Editing a nanobody against a Tenacibaculum lipocalin family protein

Target, a lipocalin family protein from Tenacibaculum: MKKTILKTMVLAISSLYFTSCSSSDEEPTSNLELSGIWKYQQKLVDGVDKLDDCQRKSTSNIKANGTFESTFYLETNGDCKIDDNVNGSWKRIDENKFKVVGKDVTINLINANKYELLINNQSNYKEVWIKQ

Starting nanobody (both chains are numbered sequentially): QVKLEESGGGLVQAGGSLRLSCAASGRTSRIIAMGWFRQTPGKERELVAAISLYSDSTHYADSVKGRFTISRDNAKSTVYLQMNSLKPEDTAVYYCAAERLYTPPRYWGPGTQVTVSS

Here is the predicted structure of the unmutated complex.
């Protein structure tokens, strides 16, 4: 049961936080405000940025049709190389609440050129992305 | 891309303890959660315990609360399951699992047998 396994770990950890915020009747259905090519600026773990210059080459092309394509870089044996090319889905479920590949996240659009991403029930983790 | 390998299973008397380890290798930097499932023949895998890799948040099945403790060592890309006060019904194959943010989760180890004799 592959779908059950997808939900149990992250969903089991995260379900305690989401139940109180799911009732927006006027949530915009437009995906346009997040569309575009974004550059990975920071990964904050306990408030400390863990990215190096190689990882900051990583990008995400977020598309209004509810898909995204990301290229992640990682230094391997001293060389900056592509670590992963990822395709996935996203959708808005509330004002700043989203599902990204089935996972519950908060995306706060700080301004037109910057967003922060938080993972439900992983309060020590934040990503910062900037418009390219 | 992510390889998981469990260790620490074996045979133990009821009331005893075991400590399982799961080492993750490969492209582990984007794993956000890991956990343990178990399976007995003829039944579906059940979630035993899960831990966030970026907070202190954990989850336990009701059947193991107070007896099992999940923990992590991010420097070694490893999670542990301390299993105390073991019972014959804890007998199962224990599987480590890992989940990433931007990809479908579903990285699994090959499993380790835990057998609790009465």
């Amino acid at each position: 049961m592959k779908k059950t396994i997808l939900k149990t770990m992250v969903l089991a950890i995260s379900s305690l936080y989401f139940t109180s915020c799911s009732s927006s009747d006027e949530e915009p259905t437009s995906n346009l405000e997040l569309s575009g090519i974004w550059k990975y600026q920071q990964k904050l773990v306990d408030g400390v940025d863990k990215l190096d210059d190689c990882q900051r080459k990583s990008t995400s092309n977020i598309k209004a049709n509810g898909t995204f394509e990301s290229t992640f870089y990682l230094e391997t044996n001293g060389d900056c190389k592509i670590d992963d090319n990822v395709n996935g889905s996203w959708k808005r479920i509330d004002e700043n609440k989203f599902k990204v590949v089935g996972k519950d996240v908060t995306i706060n659009l700080i301004n037109a050129n910057k967003y922060e991403l938080l993972i439900n029930n992983q309060s020590n983790y934040k990503e910062v992305w900037i418009k390219q | 891309q992510v390889k998981l390998e469990e260790s620490g299973g074996g045979l133990v008397q009821a009331g005893g303890s075991l400590r399982l380890s799961c080492a993750a290798s490969g492209r582990t930097s984007r794993i956000i959660a890991m956990g343990w499932f178990r399976q007995t023949p003829g039944k579906e895998r059940e979630l035993v315990a899960a831990i966030s890799l970026y907070s202190d948040s954990t989850h336990y099945a009701d059947s193991v609360k107070g007896r099992f403790t999940i923990s992590r060592d991010n420097a070694k890309s490893t999670v542990y399951l301390q299993m105390n006060s073991l019972k014959p019904e804890d007998t199962a194959v224990y599987y480590c699992a890992a989940e990433r943010l931007y990809t479908p989760p579903r990285y699994w180890g090959p499993g380790t047998q835990v057998t609790v004799s009465s």

All structures and binding outcomes here are computed predictions, not measurements.

1. Problem: The starting nanobody is the first parent. Its Arg27 and Arg100 form salt bridges with target Asp83 and Asp84 respectively, and Gly35 grazes target Met9. What do R27G, G35S and R100K do? Solution: Predicted binding is much weaker. Lys100 keeps its bridge, but Gly27 cannot, and the binder shifts, separating its Arg30 from target Asp84. Reduced charge pairing probably contributes.

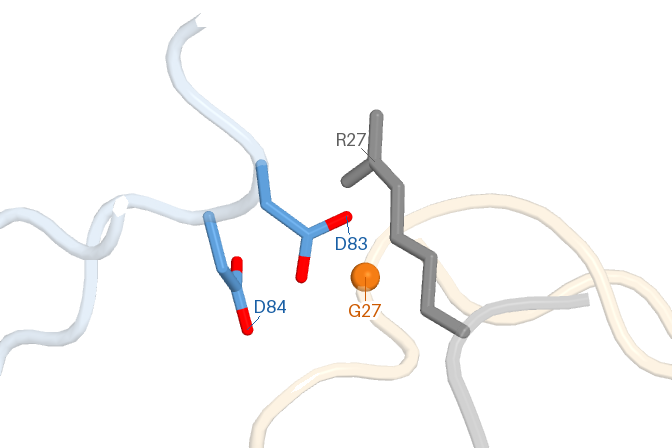
R27G near target Asp83 and Asp84, with the old side chain gray, the new orange and target residues blue. These views use one predicted model apiece and draw its polar contacts as dashes; some don't hold up in repeat predictions, and the text doesn't count them.

2. Problem: Binder Thr103 contacts target Val86 and Lys103, Arg106 contacts target Ile5 and Leu6, and Pro105 has no steady partner. How do T103I, P105T and R106L fare? Solution: The mutant ranks far lower. Ile103 holds neither contact, and binder Tyr102 leaves target Phe72. Isoleucine may fit poorly here, though no edit is isolated.

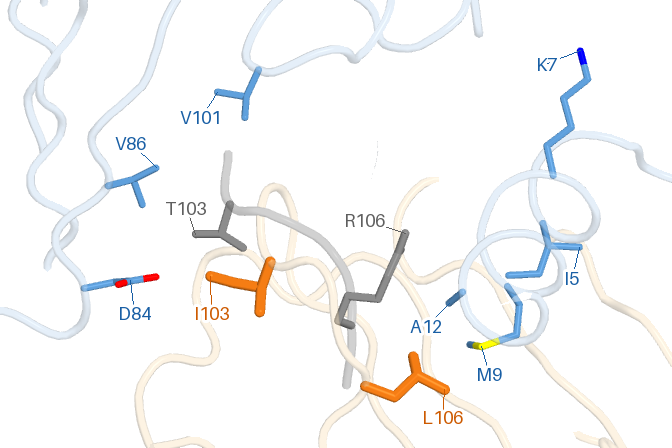
R106L and T103I near target Ile5, Met9 and Val86.

3. Problem: A33I, H59W and T103M enlarge residues lying against target Met9, Ala12 and Val86, respectively. What follows? Solution: Computed binding goes down. Met103 still meets target Val86 but loses the backbone hydrogen bond to target Lys103, and Trp59 finds no lasting partner. Added bulk may explain the shifted pose.

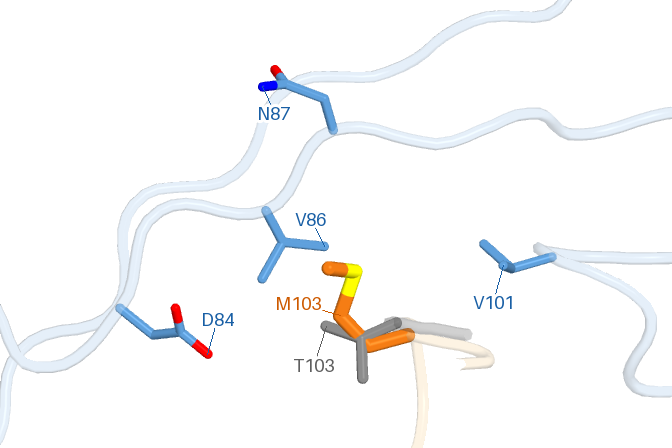
T103M near target Val86 and Val101.

4. Problem: Binder His59 touches target Ala12, Pro105 is unengaged, and Arg106 hydrogen-bonds to the backbone of target Ile5. What about H59D, P105Y and R106F? Solution: Predicted binding is about unchanged, and the parent stays. Phe106 settles against target Met9 as binder Phe37 and Ala97 leave it, so gains may offset losses.

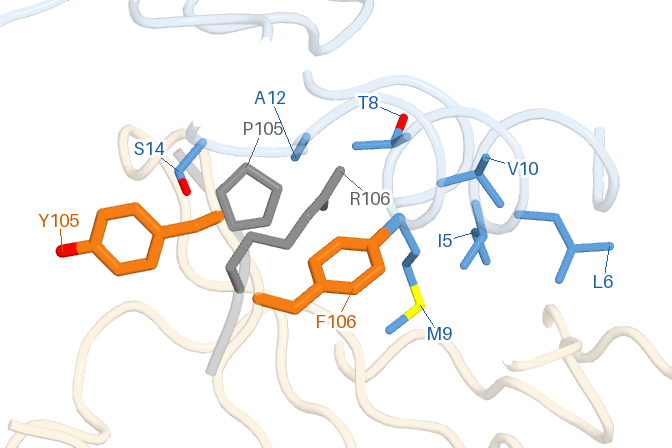
R106F and P105Y near target Leu6, Met9 and Ala12.

5. Problem: Binder Arg27 pairs with target Asp83, Tyr54 rests on target Val45 and Tyr125, and Leu101 on target Ile119. Do R27T, Y54F and L101V help or hurt? Solution: They are expected to hurt greatly. No reliable pose emerges, so the lost charge, hydroxyl and hydrophobic reach are only candidate causes.

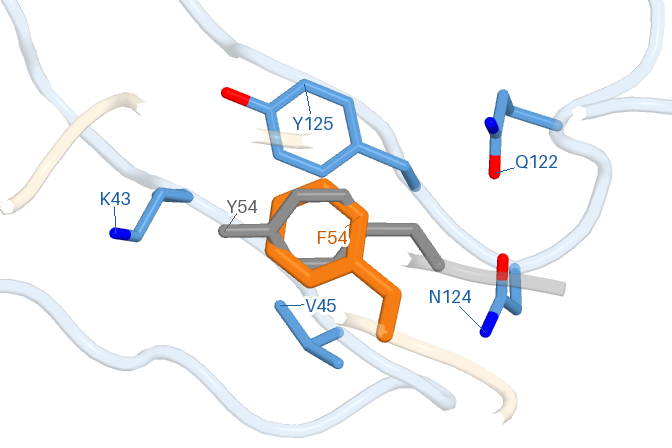
Y54F near target Val45, Asn124 and Tyr125.

6. Problem: Binder Ser55 hydrogen-bonds to the backbone of target Asn121, Leu101 meets target Ile119, and Pro105 lacks a partner. What do S55L, L101D and P105W do? Solution: The modelled interaction gets much weaker, and its geometry is uncertain. A carboxylate beside hydrophobic Ile119 could be costly, as could losing the serine hydroxyl.

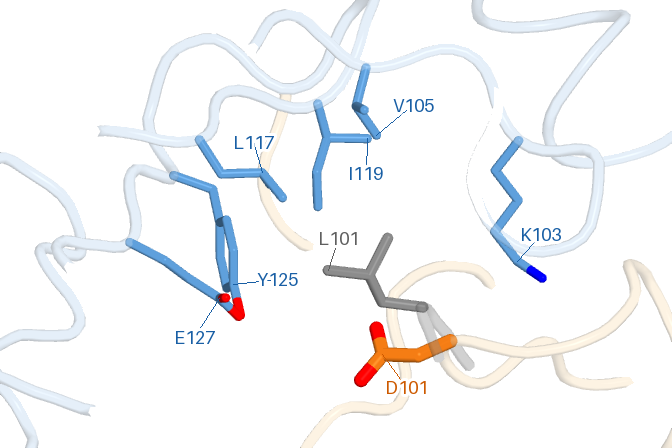
L101D overlaid on the parent's pose, near target Leu117, Ile119 and Glu127.

7. Problem: Binder Arg30 bridges to target Asp83 and Asp84, while Ser52 and Ser55 hydrogen-bond to target Gln122 and Asn121. How do R30V, S52H and S55I rank? Solution: The mutant ranks lower. Val30 touches target Leu74, and His52 and Ile55 reach target Ile119. The new contacts apparently cannot repay the lost salt bridges and serine hydrogen bonds.

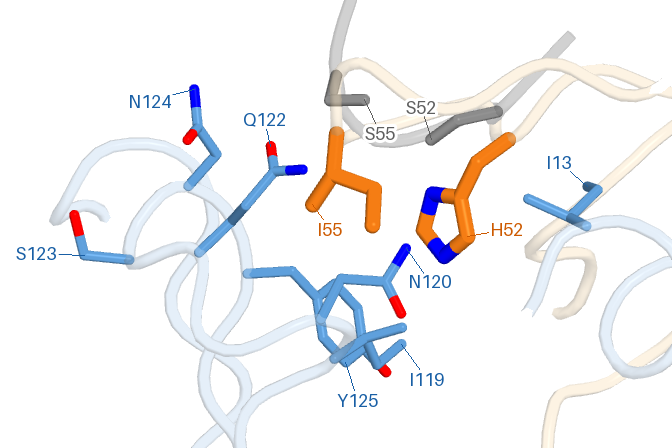
S55I and S52H near target Ile119, Asn120 and Gln122.

8. Problem: S52D, S55Y and L101H replace those same serines and the leucine on target Ile119. What happens? Solution: Computed binding drops sharply, with no dependable pose. Larger side chains may crowd the target's Asn121–Gln122 loop, and histidine may be too polar to replace leucine.

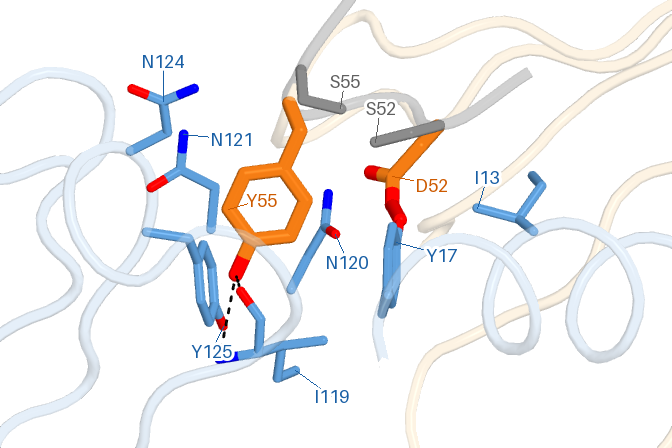
S55Y and S52D near target Ile13, Asn121 and Asn124.

9. Problem: Binder Tyr54 lies on target Val45, Glu99 pairs with target Lys103, and Arg106 contacts target Ile5. What comes of Y54R, E99K and R106K? Solution: Predicted binding is far weaker. The binder cannot be placed confidently, but Lys99 would face a like charge, plausibly turning attraction into repulsion.

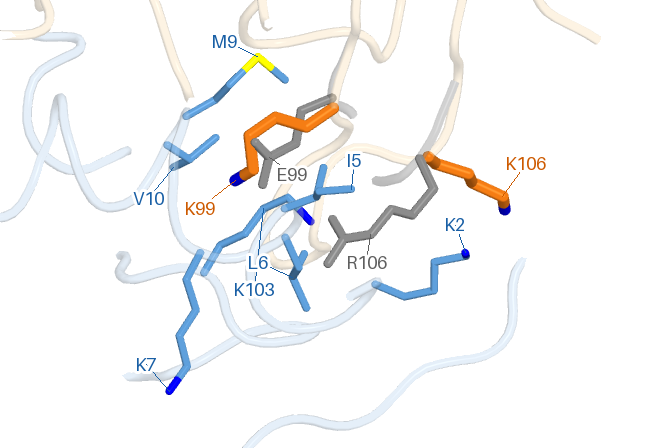
R106K and E99K overlaid on the parent's pose, near target Ile5, Val10 and Lys103.

10. Problem: Binder Tyr102 nestles among target Phe68, Phe72 and Val100, while Arg100 and Thr103 contact target Asp84 and Val86. How do R100N, Y102K and T103W fare? Solution: The mutant ranks far lower and has no trustworthy pose. Likely costs include a lost salt bridge and a charge in a hydrophobic pocket.

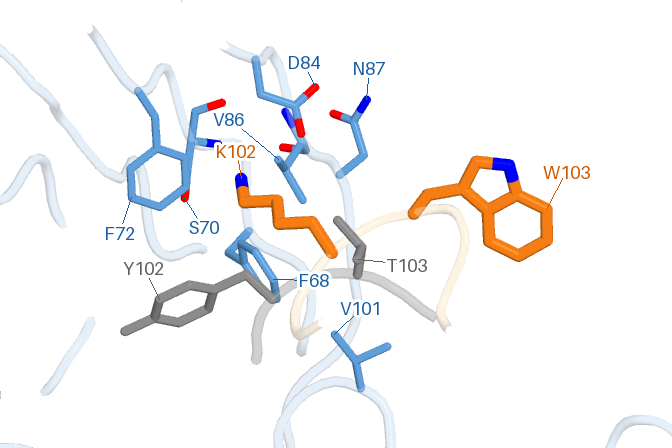
Y102K and T103W overlaid on the parent's pose, near target Phe68, Phe72 and Val86.

11. Problem: Binder Ser57 and Tyr102 hydrogen-bond to target Asn121 and Glu127, and Leu101 touches target Ile119. What do S57Q, L101E and Y102F do? Solution: The modelled interaction weakens greatly, leaving the contacts uncertain. Phe102 lacks the bonding hydroxyl and Glu101 brings charge to a nonpolar contact; either could matter.

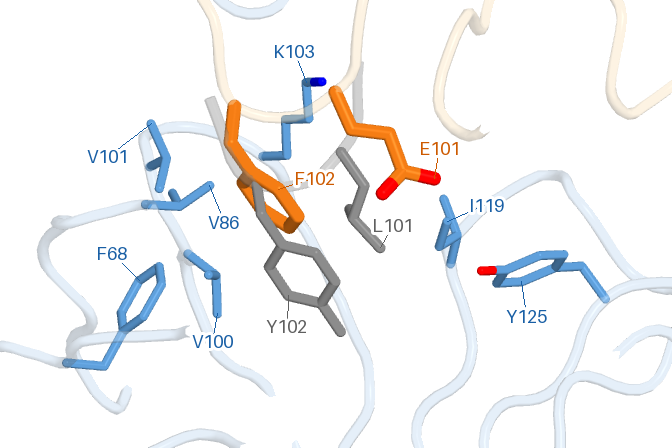
Y102F and L101E near target Phe68, Val100 and Ile119.

12. Problem: R27K, Y54W and L101V keep the chemical class of residues contacting target Asp83, Val45 and Ile119, respectively. What is the result? Solution: Computed binding falls steeply, and no convincing pose appears. Side-chain shape may matter as well as class.

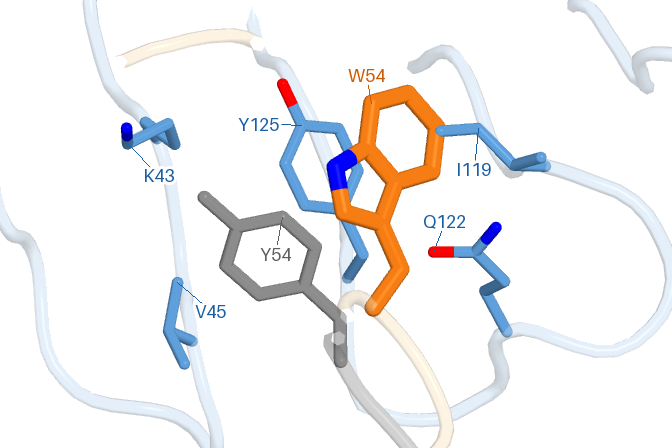
Y54W overlaid on the parent's pose, near target Val45 and Tyr125.

13. Problem: Binder Ser52 and Ser57 hydrogen-bond to target Gln122 and Asn121, and Thr103 contacts target Val86 and Lys103. How do S52A, S57N and T103S rank? Solution: This mutant ranks higher and becomes the parent. Ala52 fits against target Ile13 and Gln122, while Asn57 and Ser103 preserve their positions' hydrogen bonds. The backbone of binder Leu53 gains one to target Gln122. Smaller residues at 52 and 103 may let the loops settle, though credit cannot be divided.

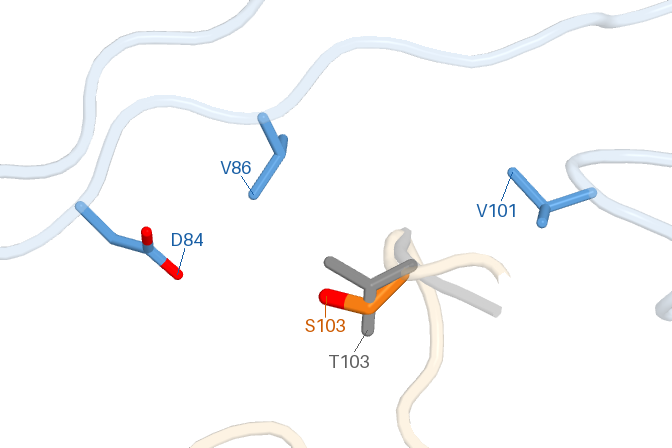
T103S near target Asp84, Val86 and Val101.

14. Problem: In this parent, Tyr54 lies along target Val45 and Gln122–Tyr125, Ala97 touches target Met9, and Pro104 touches target Val101. What follows from Y54R, A97I and P104Y? Solution: Predicted binding is much weaker, without a reliable pose. Losing the tyrosine's broad packing is one possible cause, and crowding at the other sites is another.

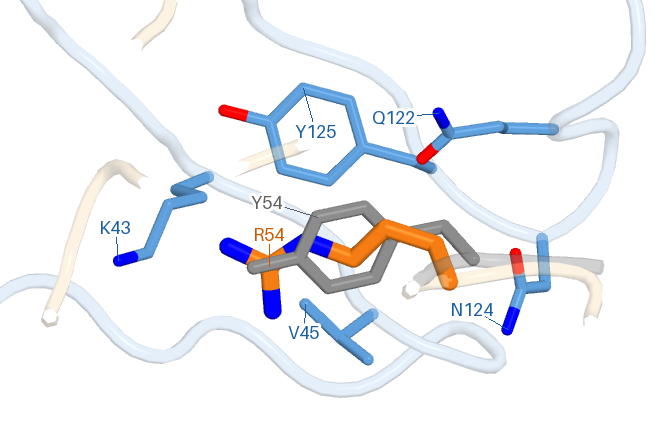
Y54R near target Val45, Gln122 and Tyr125.

15. Problem: Binder Gly35 grazes target Met9, Leu101 meets target Ile119, and Ser103 bonds through its backbone to target Lys103. Do G35N, L101V and S103V help or hurt? Solution: They are expected to hurt. Val101 retains its contact, but Val103 loses the hydrogen bond, and binder Phe37 and Ala50 slip off target Met9. Extra bulk at 35 or 103 may displace the binder.

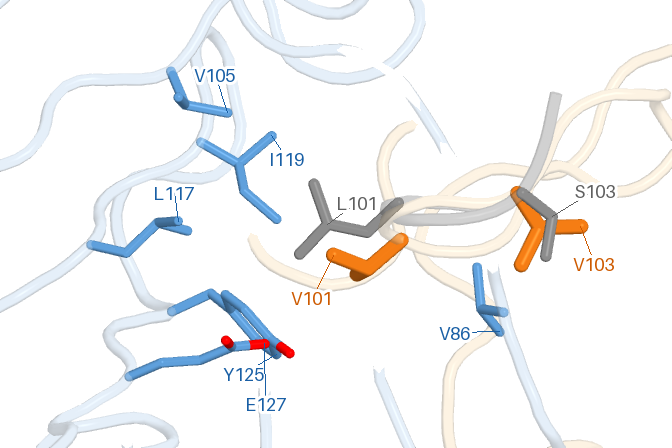
L101V and S103V near target Val86 and Ile119.

16. Problem: Binder Arg30 contacts target Phe72 and Asp84, Tyr54 covers target Val45 and Tyr125, and Pro104 meets target Val101. What about R30K, Y54L and P104S? Solution: The modelled interaction gets far weaker. No pose is secure enough to show why, although leucine probably cannot reproduce the tyrosine's contacts.

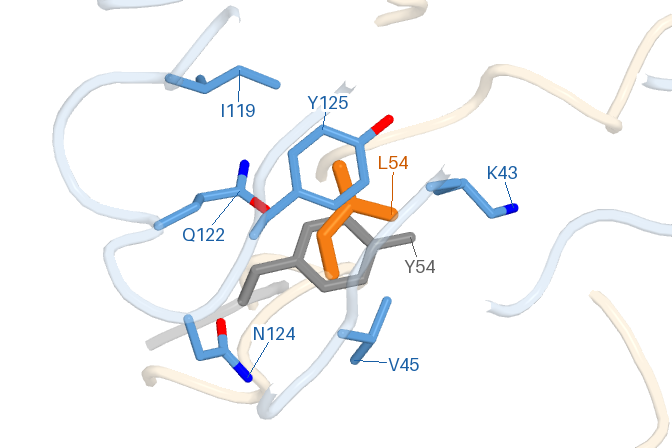
Y54L near target Val45, Asn124 and Tyr125.

17. Problem: Binder Leu53 and Arg106 hydrogen-bond to target Gln122 and Lys7, and Pro104 rests on target Val101. How do L53I, P104D and R106L fare? Solution: Computed binding goes up, and all three edits are kept. Asp104 still meets target Val101, while Ile53 and Leu106 make only glancing contact. The benefit may be indirect: binder Tyr54 gains a backbone hydrogen bond to target Asn124, and His59 and Glu99 gain packing against target Ile13 and Lys103.

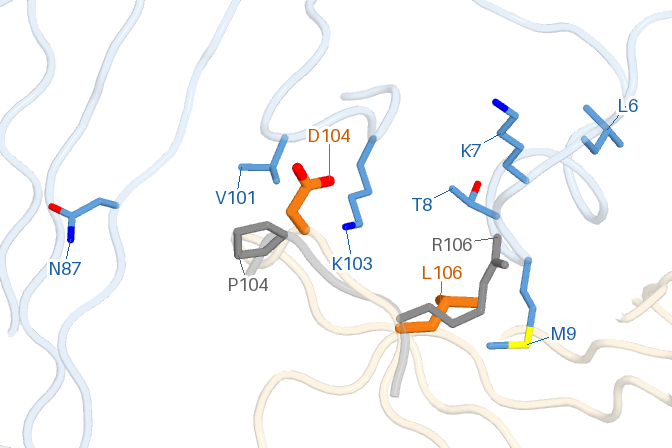
R106L and P104D near target Lys7, Met9 and Val101.

The best design carries S52A, L53I, S57N, T103S, P104D and R106L, and ranks far above the start: QVKLEESGGGLVQAGGSLRLSCAASGRTSRIIAMGWFRQTPGKERELVAAIAIYSDNTHYADSVKGRFTISRDNAKSTVYLQMNSLKPEDTAVYYCAAERLYSDPLYWGPGTQVTVSS

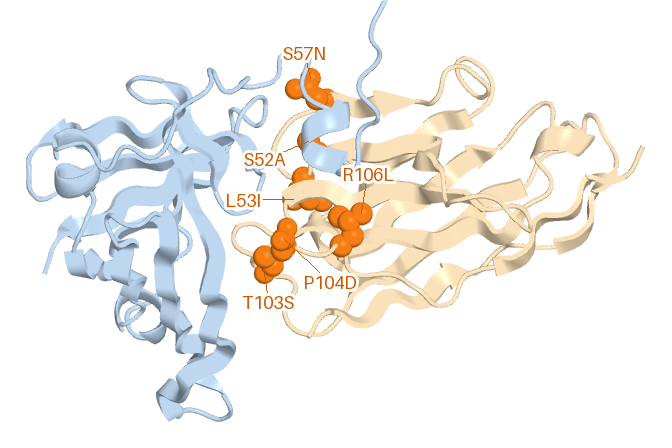
The final complex, with the target pale blue, the binder pale orange and side chains that differ from the start as orange spheres.

The predictions favor a binder with arginines at 27, 30 and 100 facing target Asp83 and Asp84, and Glu99 facing target Lys103. They favor binder Tyr102 against target Phe68 and Phe72, with its hydroxyl reaching target Glu127, along with Leu101 on target Ile119 and Tyr54 on target Val45 and Tyr125. Beside the target's Asn121–Gln122 loop, they prefer a small residue at binder position 52 and compact hydrogen-bond donors at 55 and 57. Binder Phe37, Ala50 and Ala97 give target Met9 a nonpolar seat, serine suits binder position 103, and position 106 need not be charged.

Because the edits come in groups, these preferences are inferences. The predictions argue against removing the salt bridges, replacing binder Tyr54, placing charge at 101 or 102, and adding bulk at 35 or 103.